# A helical minibinder against an aspartyl protease

The starting design was a 65-residue minibinder that leaned mainly on its third helix, with support from its first. Its target was an aspartyl protease from unclassified Acidobacteriota, possibly one domain of a larger protein.

Target sequence: MKAGVPAMGMFEVKVKLASLTAPGRTEEVSLLVDTGATLSWIPREVLQKLGVTALSRLPFSLADGRRLERDVTAVLVTFDGRKAPVEVAFGEPGEEAVLGATALEGLGFMVEPVAKKLIPRDLLAL

Starting binder: SRREEMLEAALDLVDIITDPKVSRAEKRAAIAEMTEQLEANKDDPELARRYRQELHILKKIFRAQ

Binder helix 3 lay across the target's Pro85–Glu87 strand and reached its helical residues Thr102, Glu105 and Arg121. Helix 1 touched the target's Leu20, Thr21, Lys83 and Pro85.

All structures and outcomes here are model predictions, and experiments might show otherwise. Each variant changed the binder and was compared with the reference, the best design up to that point.

## 1. p.His56Phe

We began in helix 3, where His56 hydrogen-bonded to the target's Glu87. The predicted direction for binding was downward. Phenylalanine only grazed Glu87, and its lack of a hydrogen-bonding group probably explained the drop.

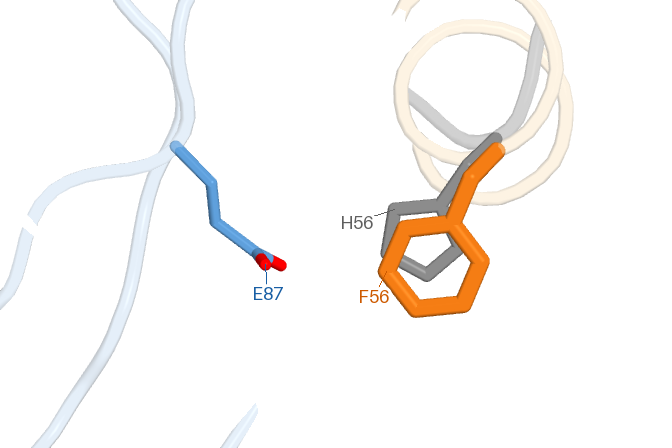
The p.His56Phe change beside Glu87, with the old side chain gray, the new one orange and target residues blue. The close-ups each come from a single predicted structure, whose polar contacts are dashed; the text goes by what most predictions agree on, which may be fewer bonds.

## 2. p.Leu11Val

In helix 1, Leu11 rested against the target's Lys83. Once it became valine, the predicted interaction was undermined. The model could not place the binder reliably, so any reason is tentative, but valine may have been too short.

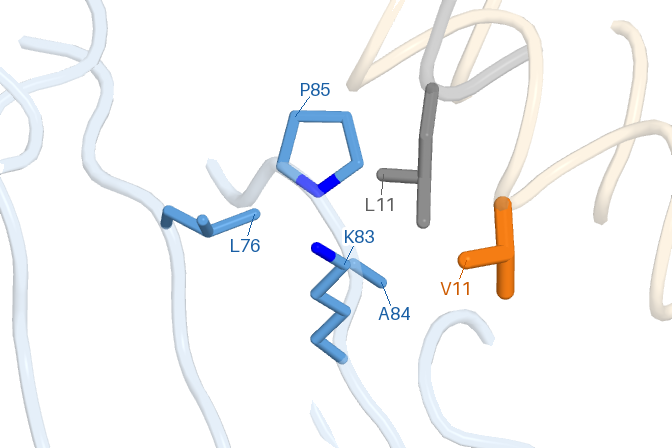
The p.Leu11Val change with target Leu76 and Lys83–Pro85.

## 3. p.Arg50Pro

Arg50, in helix 3, sat near another positive charge, the target's Arg82. Against the reference, the proline variant lost on predicted affinity. No trustworthy binding arrangement emerged. Proline lacks a backbone amide hydrogen and may have disrupted the helix.

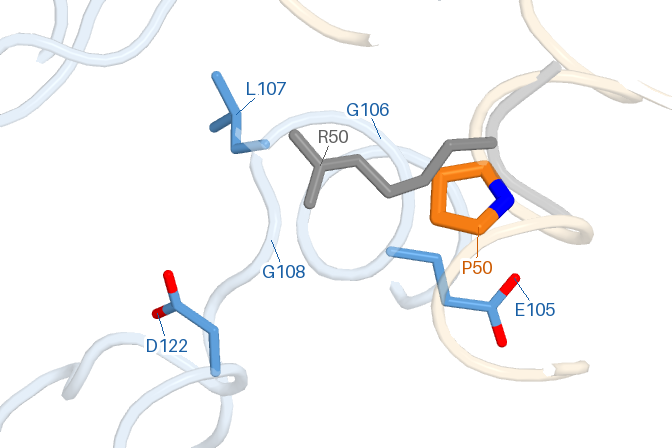
The p.Arg50Pro change with target Glu105–Gly108 and Asp122.

## 4. p.Ile57Val

Ile57 lay on the target's Pro85, Val86 and Glu87. With valine in place, predicted binding was stronger, and this became the reference.

Valine kept Pro85 and Val86 but left Glu87. The binder's Arg50 now reached the target's Leu107 and Gly108, and its Gln53 reached Glu105, although hydrogen bonds to target Thr102, Glu87 and Ser56 disappeared. The smaller side chain perhaps let the helix settle differently.

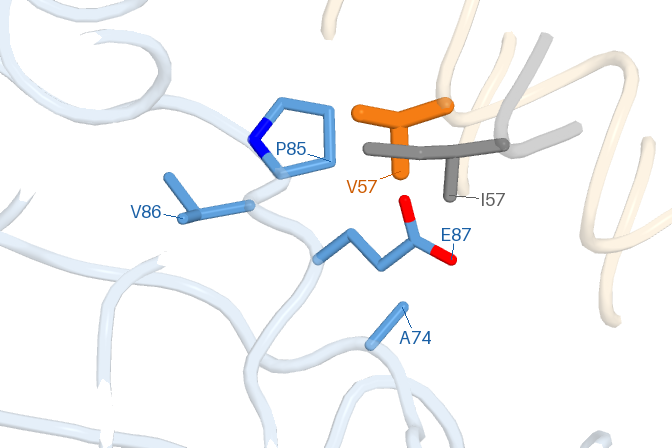
The p.Ile57Val change with target Ala74 and Pro85–Glu87.

## 5. p.Met6Phe + p.Glu54Gly

Met6, in helix 1, had no lasting target contact, while Glu54, in helix 3, lay against the target's Ala84 and Pro85. Predicted binding moved downward.

Phe6 made no lasting contact either, and Gly54 scarcely met Pro85. Glycine plausibly cost both packing and helix stability, though the two changes were not separated.

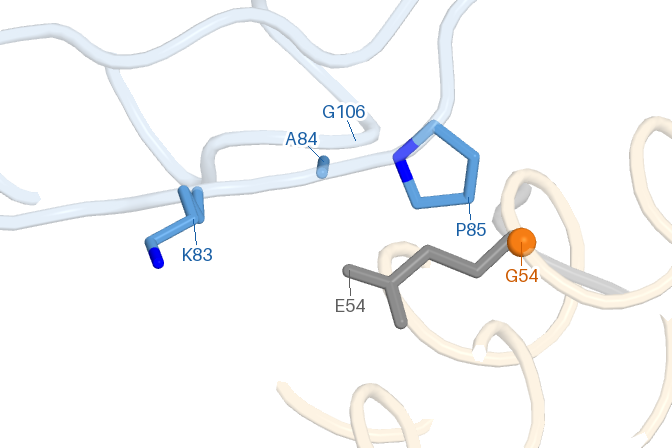
The p.Glu54Gly change with target Lys83–Pro85 and Gly106.

## 6. p.Glu54Phe

This time Glu54, the neighbor of the target's Ala84 and Pro85, was changed alone. The predicted interaction was greatly strengthened, giving a new reference.

Phenylalanine kept both contacts and added the target's Gly106. The binder's Thr18 and Arg50 gained hydrogen bonds to the target backbone at Leu20 and Lys83, respectively. An aromatic ring likely suited this nonpolar patch better than a carboxylate, which is costly to strip of water.

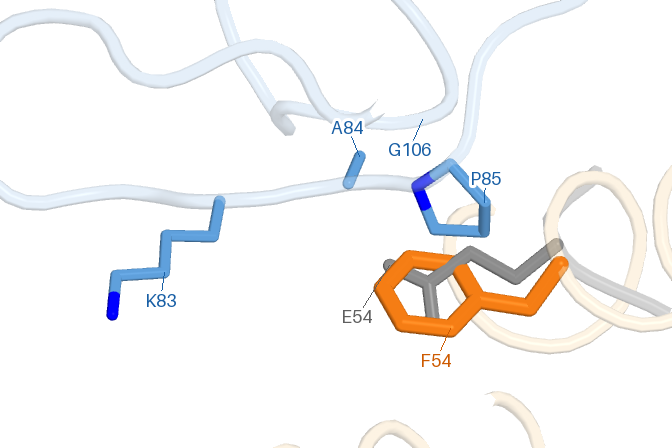
The p.Glu54Phe change with target Lys83–Pro85 and Gly106.

## 7. p.Thr18Ala

Thr18, in helix 1, touched the target's loop residue Leu20 and hydrogen-bonded to its backbone. The alanine variant tied on predicted affinity, so threonine stayed. Alanine kept the packing without the hydrogen bond, suggesting that the bond contributed little.

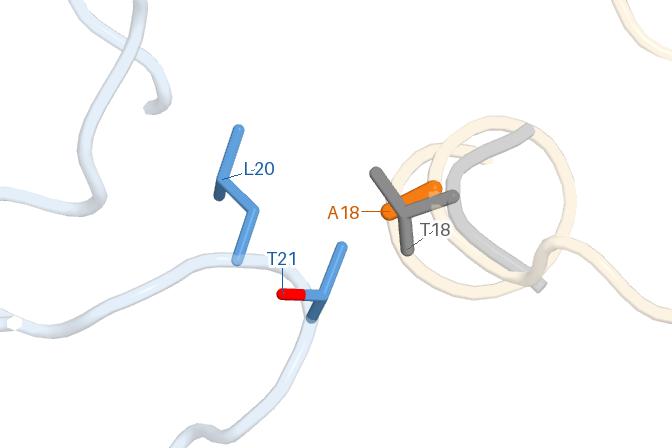
The p.Thr18Ala change with target Leu20 and Thr21.

## 8. p.Gln53Val + p.Val57Ile

In helix 3, Gln53 touched the target's Thr102, Glu105 and Gly106, hydrogen-bonding to Glu105, while Val57 covered target Pro85 and Val86. With both changes in place, predicted binding was far weaker.

Val53 hardly reached Thr102 or Glu105, and Ile57 again touched Glu87. Isoleucine had already fared worse than valine here, and losing glutamine's polar reach probably added to the cost.

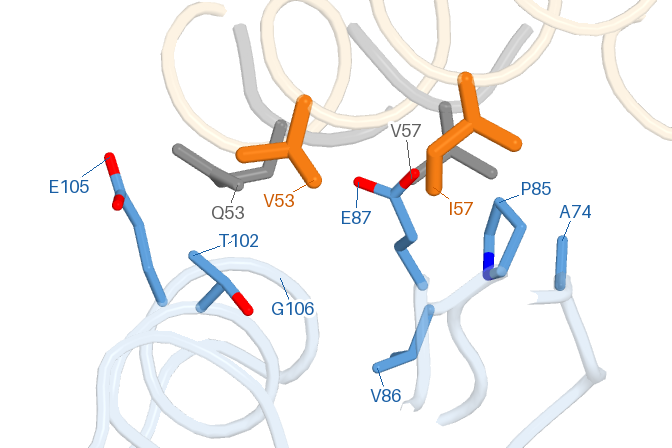
The p.Gln53Val + p.Val57Ile changes with target Pro85–Glu87, Thr102, Glu105 and Gly106.

## 9. p.Gln37Leu

Gln37 sat in helix 2, with no persistent target contact. The computed effect on binding was downward. Leucine made no such contact either. Polar contacts elsewhere came and went, but they offered no clear explanation.

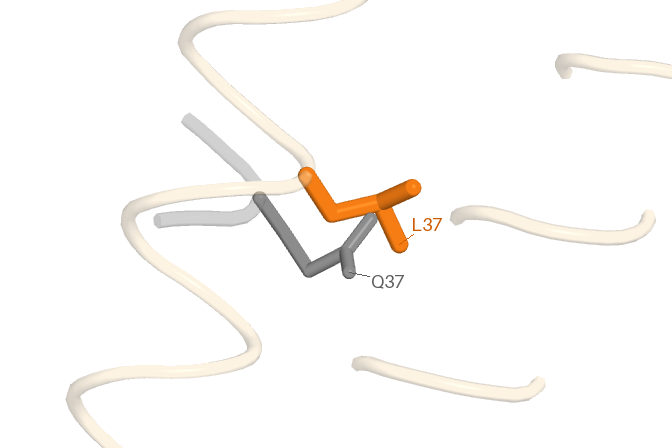
The p.Gln37Leu change, with no target residue close enough to draw.

## 10. p.Arg50Glu + p.Phe54Ile

By now Arg50 hydrogen-bonded to the target backbone at Lys83 and Gly106 and lay against Leu107 and Gly108. Phe54 covered target Ala84, Pro85 and Gly106. Once both were changed, the predicted interaction was severely undermined.

Ile54 kept the ring's partners, but Glu50 retained only Gly108. Glutamate cannot donate arginine's hydrogen bonds, a likely cost, though losing the ring may also have mattered.

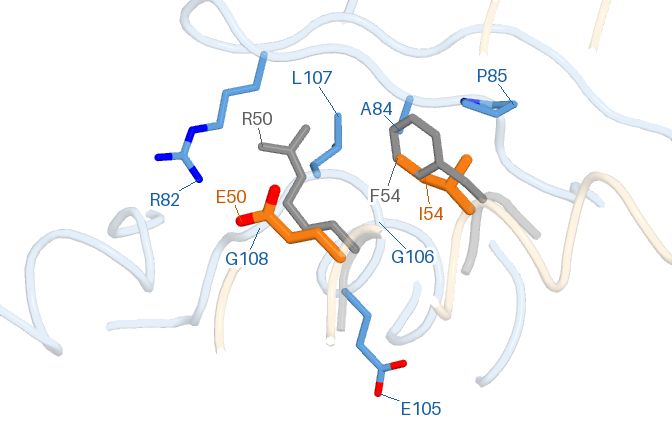
The p.Arg50Glu + p.Phe54Ile changes with target Arg82, Ala84, Pro85 and Glu105–Gly108.

## 11. p.Arg50Phe + p.Lys60Ile

Arg50 held those same backbone hydrogen bonds, and Lys60, farther along helix 3, formed a salt bridge with the target's Glu87. This variant lost heavily on predicted affinity.

Phe50 merely brushed target Gly106, and Ile60 touched Leu55 and Glu87 without charge pairing. The binder shifted, and helix 1 lost contact with target Lys83 and Pro85. Removing both polar anchors may have let it slide.

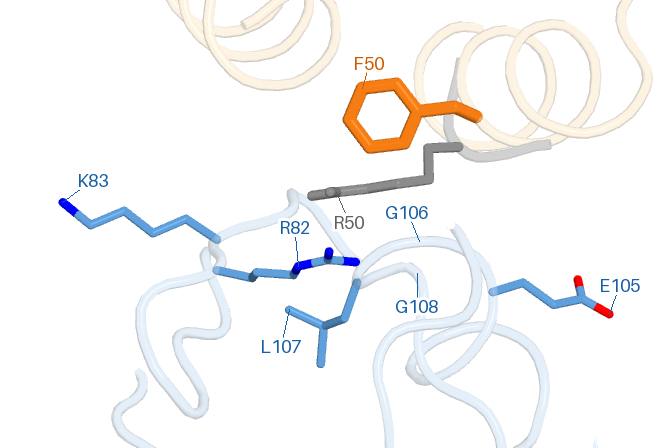
The p.Arg50Phe change with target Arg82, Lys83 and Glu105–Gly108.

## 12. p.Tyr51Leu + p.Leu58Met

Tyr51 and Leu58 belonged to helix 3, but neither consistently touched the target. With the pair replaced, predicted binding was stronger, and both changes entered the reference.

The new residues also stayed off the target, so contacts did not explain the gain. Packing within the binder may have improved, but neither change could be credited alone.

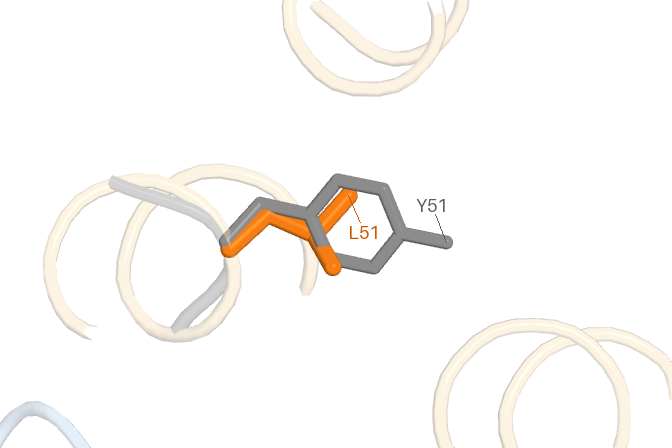
The p.Tyr51Leu change, with no target residue near enough to show.

## 13. p.Glu46Asp

Glu46, early in helix 3, touched the target's Arg121 and Asp122 and formed a salt bridge with Arg121. Predicted binding moved in neither direction, and glutamate stayed. The shorter aspartate kept both contacts without the bridge, which therefore seemed dispensable.

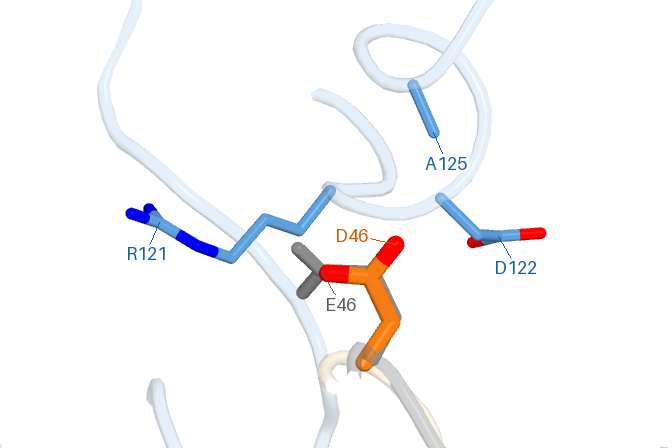
The p.Glu46Asp change with target Arg121, Asp122 and Ala125.

## 14. p.Glu46Ser + p.Arg49Glu

Glu46 paired with the target's Arg121, while Arg49, a turn away, touched target Glu105 and the like-charged Arg121. After both changes, the predicted interaction was preserved, and the reference stood.

Ser46 touched only target Asp122. Glu49 took over the bridge to Arg121 but sat near the negative Glu105, so gains and losses may have cancelled.

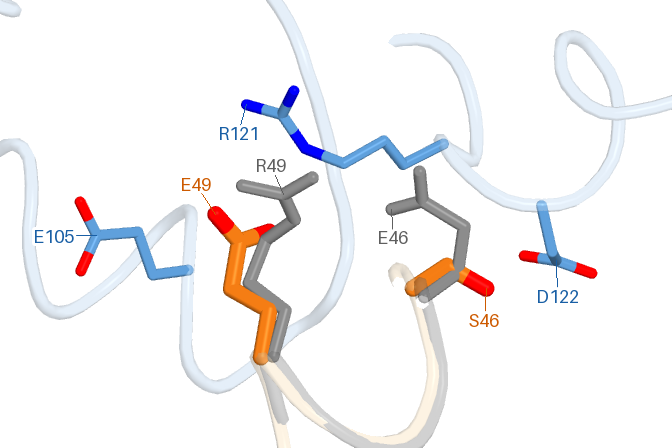
The p.Glu46Ser + p.Arg49Glu changes with target Glu105, Arg121 and Asp122.

## 15. p.Ala64Glu

Ala64, at the end of helix 3, touched the target's Leu55. The glutamate variant tied on predicted affinity and was not kept. It additionally reached target Ser56, but extra contact at this edge apparently counted for little.

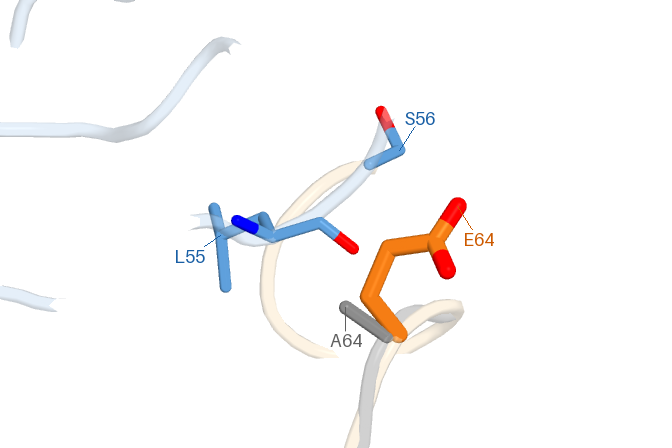
The p.Ala64Glu change with target Leu55 and Ser56.

## 16. p.Arg50Ile

In this reference, Arg50 hydrogen-bonded to the target backbone at Lys83, Gly106 and Leu107, despite the nearby positive Arg82. With isoleucine in place, predicted binding was weaker.

Only contact with target Gly108 remained. This single change suggested that arginine's reach and hydrogen bonds outweighed the repulsion, consistent with every earlier replacement here.

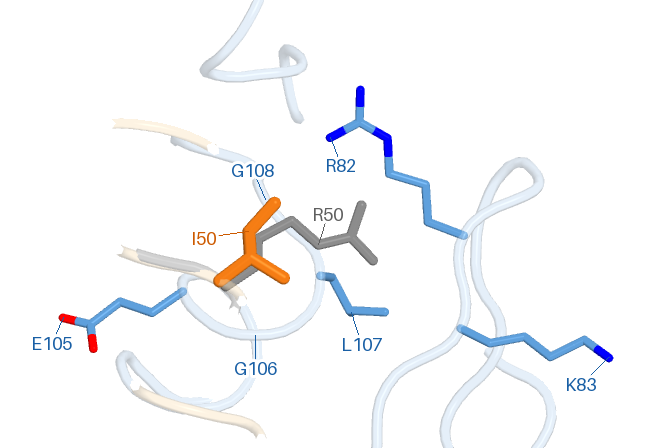
The p.Arg50Ile change with target Arg82, Lys83 and Glu105–Gly108.

## 17. p.Lys60His

Lys60 lay against the target's Glu87 in a salt bridge. Predicted binding stayed level, so lysine remained. Histidine touched target Leu55 and hydrogen-bonded to Ser56 and Glu87, which plausibly compensated for the bridge.

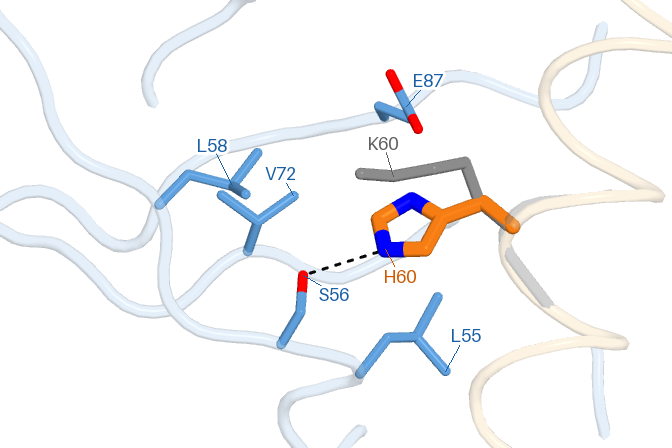
The p.Lys60His change with target Leu55, Ser56 and Glu87.

## 18. p.Thr18Lys + p.Glu46Ser

Thr18 hydrogen-bonded to the target's Leu20 backbone, and Glu46 paired with its Arg121. Once both were replaced, the predicted interaction was undermined.

Lys18 touched target Leu20 and Thr21 without that bond, and Ser46 kept only Asp122. Each lost bond had seemed dispensable alone. Lysine's bulk may have been unwelcome, or serine may have needed the acidic residue at binder position 49 that accompanied it earlier.

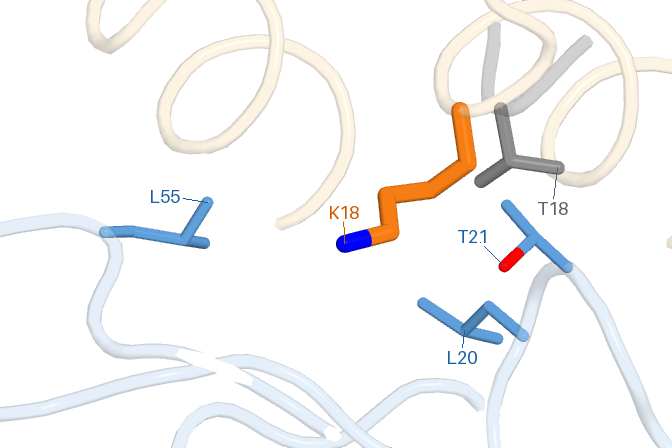
The p.Thr18Lys change with target Leu20, Thr21 and Leu55.

## The final design and what this target wants

The best design overall was variant 12, carrying p.Tyr51Leu + p.Glu54Phe + p.Ile57Val + p.Leu58Met. It was predicted to bind far better than the start, with a confidently modelled interface.

Final binder: SRREEMLEAALDLVDIITDPKVSRAEKRAAIAEMTEQLEANKDDPELARRLRQFLHVMKKIFRAQ

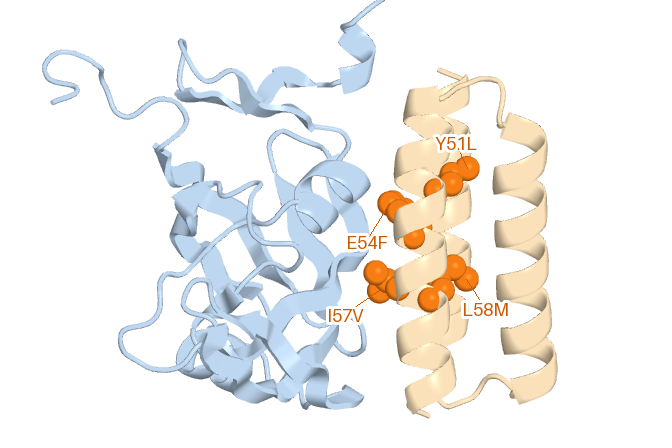
The final complex, with the target pale blue, the binder pale orange and side chains that differ from the start as orange spheres.

The predictions favored an interface carried by binder positions 50, 53, 54 and 57. They preferred aromatic Phe54 over the target's Ala84 and Pro85, with compact Val57 on Pro85 and Val86. Beside that nonpolar center, they favored Arg50 donating hydrogen bonds to the target backbone and, less certainly, Gln53 reaching the target's Glu105.

In support, the models preferred leucine to valine at binder position 11, histidine to phenylalanine at 56, and glutamine to leucine at 37. Leu51 and Met58 helped as a pair. The edges were more forgiving, accepting alanine at 18, aspartate at 46, histidine at 60 and glutamate at 64.

The predictions argued against giving up Arg50 to relieve its apparent charge clash, and against proline or glycine in the contact helix. Above all, they disfavored trading long, hydrogen-bonding side chains for nonpolar ones where the target offered polar partners.